The target is thioredoxin from Pentapetalae.

Target sequence: MQFQAMVVTGKSWDKLILNSDVPVLVEFYASWCGPCRMVHRVIDEIAMDYTGRLKCFVLNADDDLEIAEDYEIKAVPVVLLFKNGEKRESVIGTMPKEFYVAAIERVLST

Starting binder: RSLFQEAIYRNLLRFAEAYGLDAQPVRDFFARFGDDDDAIFDFAARMYKAQFPGSPHPFFFILFYYRRR

The predicted pose of the binder on its target:
Amino acid sequence: MQFQAMVVTGKSWDKLILNSDVPVLVEFYASWCGPCRMVHRVIDEIAMDYTGRLKCFVLNADDDLEIAEDYEIKAVPVVLLFKNGEKRESVIGTMPKEFYVAAIERVLST
Amino acid sequence: RSLFQEAIYRNLLRFAEAYGLDAQPVRDFFARFGDDDDAIFDFAARMYKAQFPGSPHPFFFILFYYRRR
Repeated sequence: MQFQAMVVTGKSWDKLILNSDVPVLVEFYASWCGPCRMVHRVIDEIAMDYTGRLKCFVLNADDDLEIAEDYEIKAVPVVLLFKNGEKRESVIGTMPKEFYVAAIERVLST
Repeated sequence: RSLFQEAIYRNLLRFAEAYGLDAQPVRDFFARFGDDDDAIFDFAARMYKAQFPGSPHPFFFILFYYRRR
């Protein structure tokens, strides 16, 4: 199975997230975060399901403290959804796939 | 209340709606403790655990270490 989620860092944030031509999903994670692995798998499924309509990324919050601070990431996992350079949705903590899908659909419909 | 605290509030209201839970306890909790990060994380963890008692992973891992700086 090929992984669909891509890595984003503070250096690539503006280009990949803020200037994306389609909506984007970013998972903030940390290497010490066991539940983040479950969310990562769900996001890979979502990236496959939404090919062409949504770009999915992961960001290591410990490696990019400035980005994590800018969005007030105080826990992991956190998923943020962006459209047209604006944060539209937040999903905090580990949720079943359908919870993330509902948030994605709200972003795509507006 | 901070932007993160507000995001958790909205998340828990949507969680209650998604799983047919009474949202009033969420509103009541945040009216009294909505500016207390530790209390919020504990409340969210208990609410998630009650809905998914078989889950091996807690709802939150706390990033308090970012605030030490």

Every structure and binding verdict here is a computed prediction, with nothing measured.

## Variant 1

A18F+F61V+L63N+F64Y on the target: a predicted improvement. In the binder's first helix, A18 has no stable contact, while F18 lies against target E98, F99 and A102. In the binder's tail loop, V61 only grazes target W32 and A75, N63 gives up leucine's packing on A75, and Y64 has no steady partner. Binder R69 also gains a salt bridge to target E69.

The surface F18 buries is a plausible cause, but the changes aren't separated. All four enter the working design.

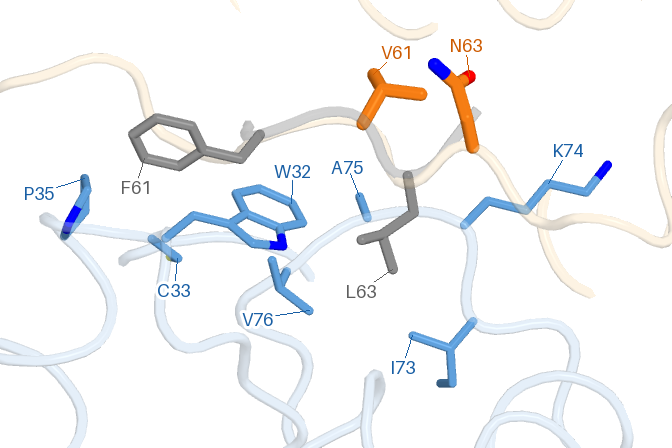
L63N and F61V, with old side chains gray, new ones orange, and target residues including W32, K74 and A75 blue. Throughout, dashed lines are the polar contacts of just the one model drawn; some don't hold up in repeat predictions, and the text doesn't count them.

## Variant 2

According to the prediction, A7D makes the binder better at holding the target. Alanine in the first helix only brushes target S90 and I92, whereas aspartate packs against S90 and forms a salt bridge with target K87. Pairing with that lysine likely explains the gain, and D7 is kept.

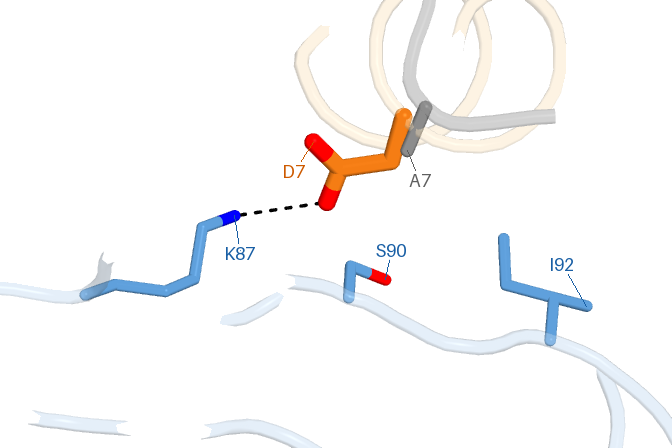
A7D beside target K87, S90 and I92.

## Variant 3

The model says F59S weakens the interface. The loop phenylalanine covers target I92, G93, T94 and M95 while its backbone hydrogen-bonds to T94. Serine loses both the packing and the bonds, presumably because it is too small and polar to seat the loop there. F59 stays.

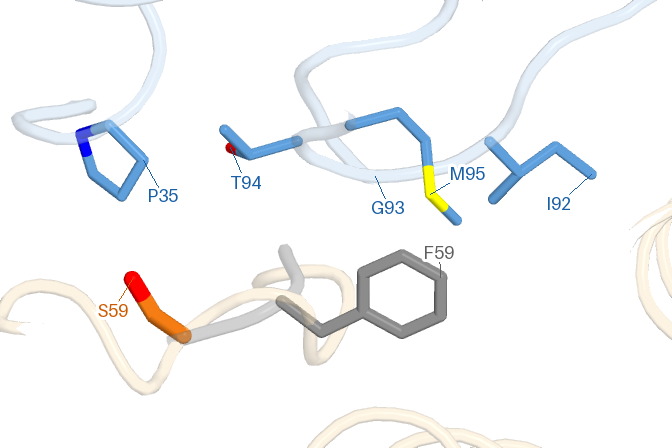
F59S near target P35 and I92 through M95.

## Variant 4

F41Y comes out as a predicted impairment. In the third helix, F41 rests on target K74 and A75, but tyrosine hardly reaches K74. The added hydroxyl may lack room or a polar partner, and the change is dropped.

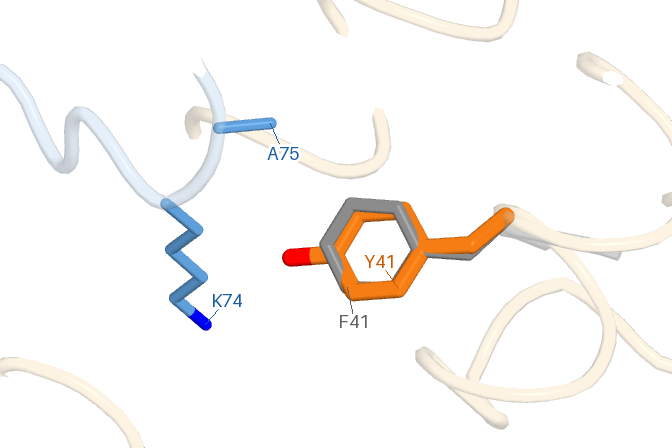
F41Y next to target K74 and A75.

## Variant 5

By the prediction, V61G leaves the binder worse at holding the target. In the working design's current model, this loop valine packs against target W32, C33 and P35 and shares a backbone hydrogen bond with V76. Glycine retains only glancing contacts, and the pose shifts. Removing the branched side chain probably costs both packing and loop stiffness, so V61 remains.

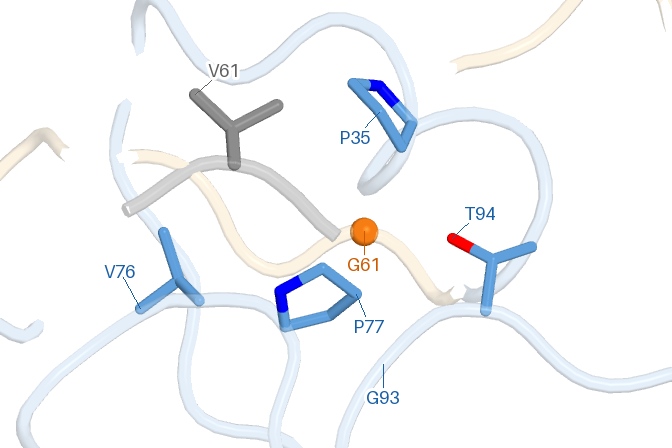
V61G near target P35, V76 and P77, with the old binder overlaid on the new pose.

## Variant 6

The model has D7H+V61F+Y64W+Y65H weakening the interface severely. H7 replaces the salt bridge to target K87 with a hydrogen bond. In the loop, F61 leaves target W32, C33 and P35 for A75, and H65 loses target L65 and E69. W64 does find target A61, D62, L65 and A68 in a shifted pose, but apparently that cannot offset the losses. None is kept.

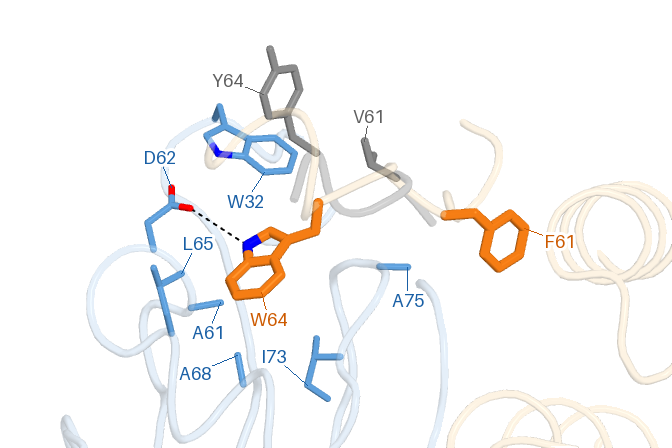
V61F and Y64W near target W32, L65 and A75, with the old binder overlaid on the new pose.

## Variant 7

R14H+F15M+F18Y+F60M on the target: a predicted impairment. Along the first helix, H14 loses the salt bridge to target E89 but hydrogen-bonds to R106. Binder M15 picks up target F99 as Y18 lets go of it, and loop residue 60 moves from target A75 to P35. With gains and losses mixed, no single change can be blamed, and the set is dropped.

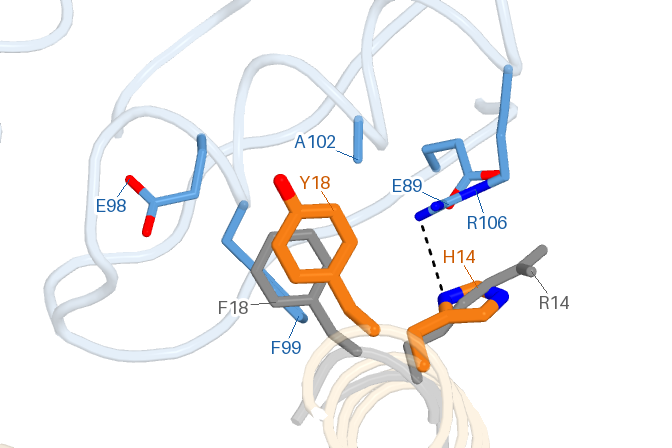
R14H and F18Y facing target E89, E98, F99, A102 and R106.

## Variant 8

The prediction is that S2T+F4N+P58R+N63E loosens the binder's hold. At the N-terminus, T2 loses a hydrogen bond to target E72 and N4 loses the packing on target I92. In the loop, R58 comes off target P35. Binder N63 by now packs against target W32 and K74 and bonds to the I73 and K74 backbone, while E63 merely skims the surface. Any of these losses could matter, and the working design stands.

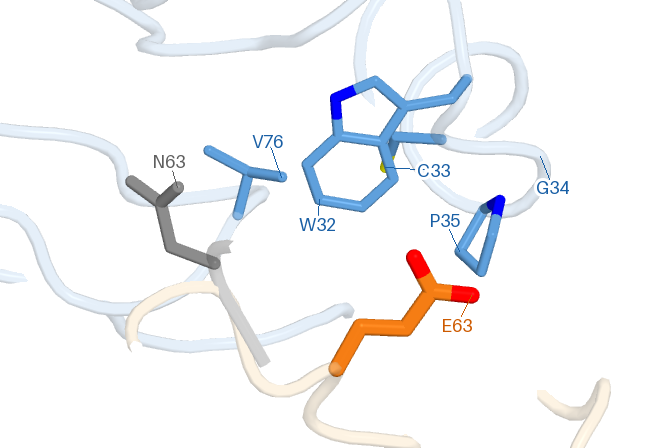
N63E near target W32, C33 and V76, with the old binder superimposed on the new pose.

## Variant 9

The model says D7W+R14W+F15L+H57T greatly weakens the interface. It gives no reliable pose, so the new contacts are unknown. The changes remove the first-helix charges paired with target K87 and E89, the ring on target M95, and a loop histidine touching target P35, M38 and T94. Disturbing so much at once may be the problem, and all four are discarded.

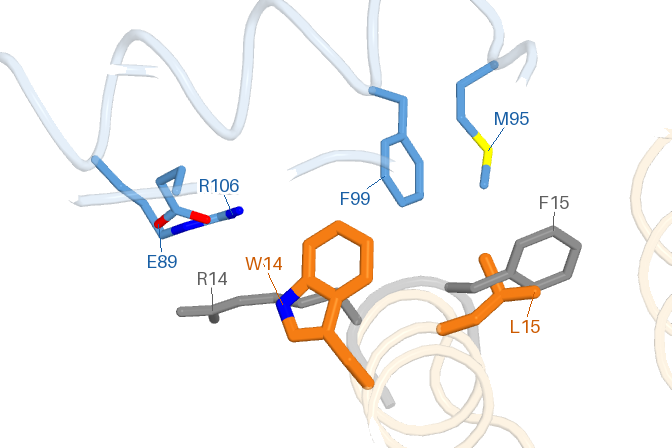
R14W and F15L with target E89, M95, F99 and R106.

## Variant 10

For S2A+F4L+F59L+N63T, the computed verdict is a large impairment. Binder A2 cannot make serine's hydrogen bond to target E72, and neither leucine packs on target I92 as the phenylalanines do. In the loop, T63 trades bonds to the target's I73 and K74 backbone for one to V76. Being hydrophobic may not be enough to replace a broad ring, though this set doesn't isolate that. Nothing carries forward.

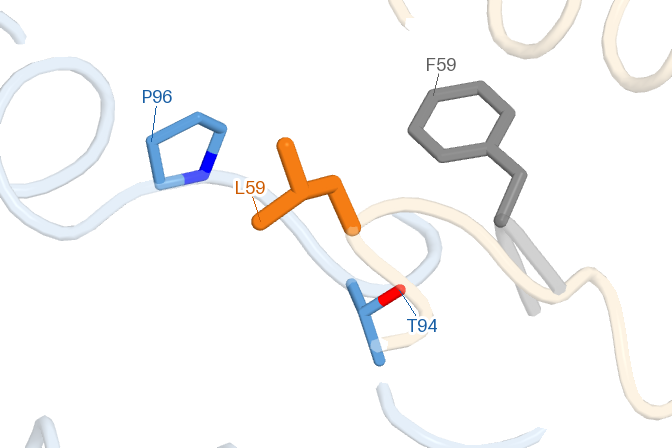
F59L near target T94 and P96, with the old binder superimposed on the new pose.

## Variant 11

According to the prediction, I8Y makes the binder worse at holding the target. Either side chain reaches target I92 from the first helix, but with tyrosine, binder S2, F4 and D7 lose contacts with target E72, I92 and S90, respectively. The larger ring may nudge its neighbors out of place. I8 stays.

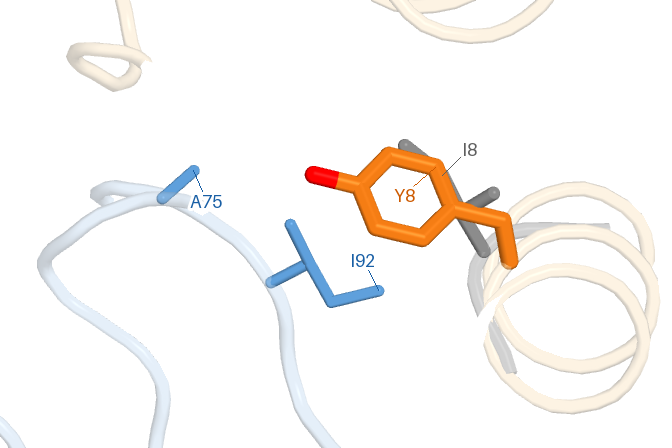
I8Y beside target A75 and I92.

## Variant 12

In the model, L3Y weakens the interface. At the start of the first helix, leucine packs against target Y71 and E72. Tyrosine keeps only the backbone hydrogen bond to E72, suggesting that its flat ring fits this spot less well. The change is dropped.

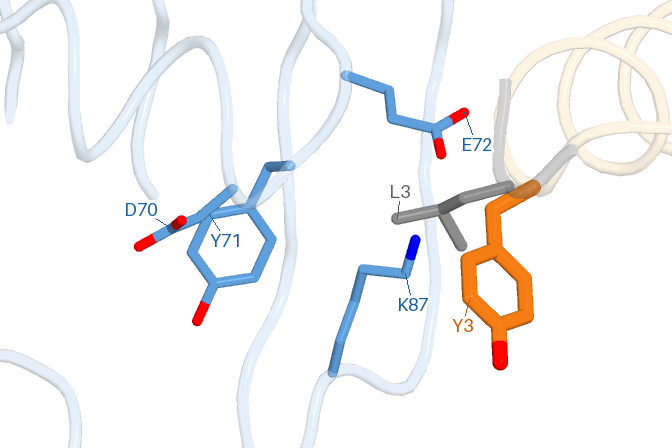
L3Y near target D70, Y71, E72 and K87.

## Variant 13

F18Y+F59A+F60Y+I62M on the target: a large predicted impairment. Binder Y18 loses target A102. In the loop, A59 keeps its backbone bonds but sheds the packing on target I92 through M95, Y60 leaves target A75, and position 62 remains peripheral. Losing the F59 ring is a reasonable suspect given F59S, although the others may contribute. None is adopted.

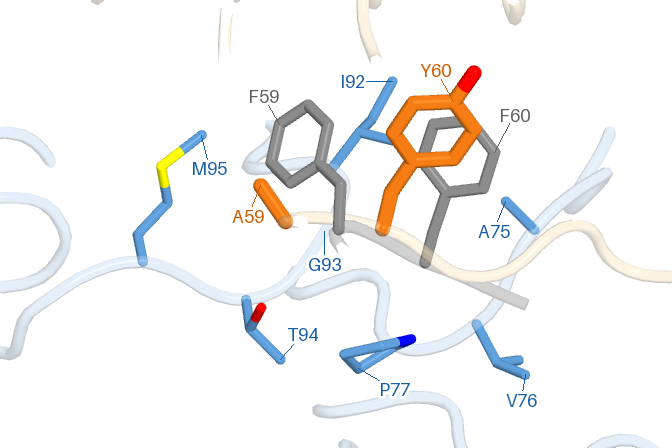
F59A and F60Y near target A75 and I92 through M95.

## Variant 14

L3K is predicted to make the binder worse at holding the target. Lysine might seem suited to acidic target D70 and E72, but it forms no salt bridge and loses leucine's packing on Y71 and E72. As with L3Y, a compact hydrophobic fit seems to be what counts, so L3 remains.

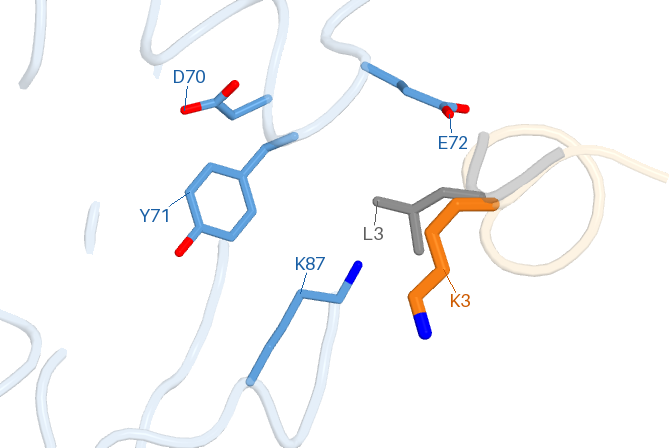
L3K near target D70, Y71, E72 and K87.

## Variant 15

The model says F41L strengthens the interface. Its own contacts don't explain this, since leucine gives up the packing on target K74 and only grazes A75. Farther along the third helix, however, binder Y48 gains a hydrogen bond to the target's I92 backbone and packs on M95, while binder F15 reaches target F99.

A smaller residue may let the helices settle better, which would also fit the result for bulkier F41Y. Still, the same gains accompany F59S, so they guarantee nothing alone. L41 joins the working design.

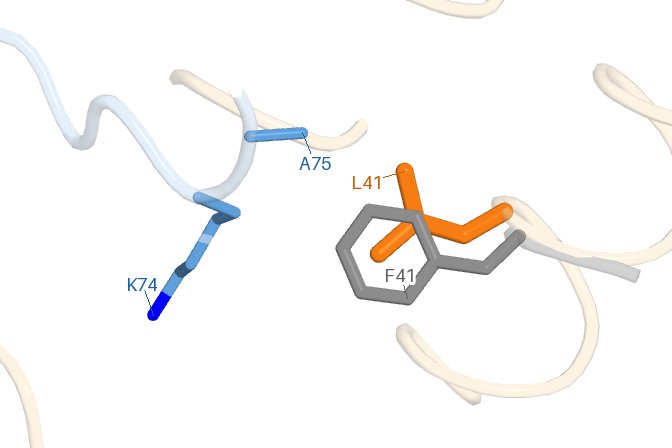
F41L next to target K74 and A75.

## Variant 16

P58I registers as a predicted impairment. The loop proline sits against target P35, while isoleucine makes only faint contact with P35 and T94. Proline probably supplies both a close fit and a constrained backbone, and it stays.

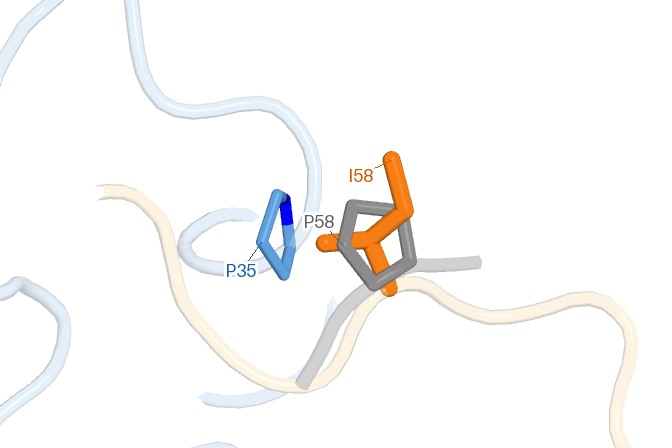
P58I beside target P35.

## Variant 17

According to the prediction, R14H makes the binder about as good at holding the target as before. This first-helix position still packs on target R106, but loses both the salt bridge to target E89 and the like-charge pairing with R106. Those effects may roughly cancel, and R14 is retained.

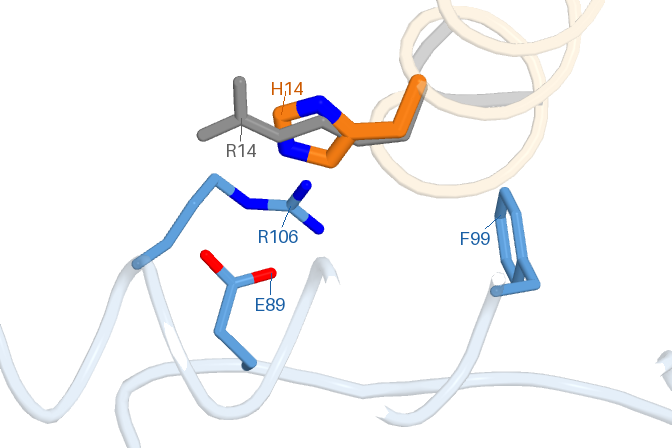
R14H facing target E89, F99 and R106.

## What the predictions favor

The best design is variant 15, which carries A7D+A18F+F41L+F61V+L63N+F64Y. It is predicted to bind far better than the start, with a confidently modeled interface.

Final binder: RSLFQEDIYRNLLRFAEFYGLDAQPVRDFFARFGDDDDAILDFAARMYKAQFPGSPHPFFVINYYYRRR

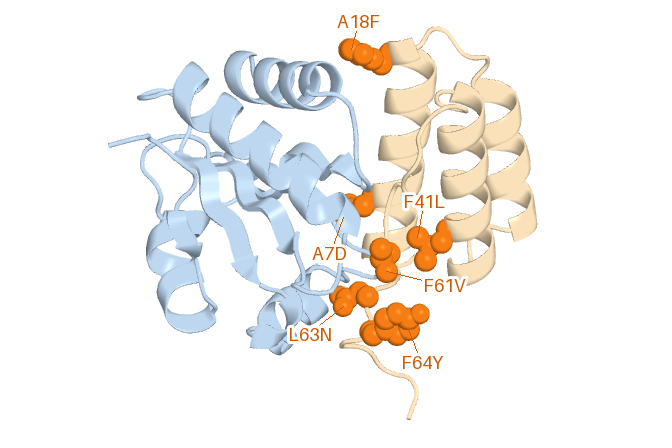
The final complex, with the target pale blue, the binder pale orange, and side chains that differ from the start as orange spheres.

On the binder's first helix, the predictions favor leucine at 3 against target Y71 and E72, aspartate at 7 for target K87, and isoleucine at 8 on target I92. The best design also has phenylalanines at 4, against target K74, and at 15 and 18, around target F99, though these are only tested in combinations. Position 14 accepts arginine or histidine. On the third helix, leucine is preferred to either aromatic residue at 41.

In the binder's loop, they favor proline at 58 on target P35, phenylalanine at 59 with its backbone bonded to target T94, and valine at 61 against target W32 and P35. Binder N63 bonds to the target's I73 and K74 backbone, but its contribution is not isolated.

They disfavor tyrosine at binder positions 3, 8 and 41, lysine at 3, isoleucine at 58, and cutting the side chains at 59 or 61 down to very small ones.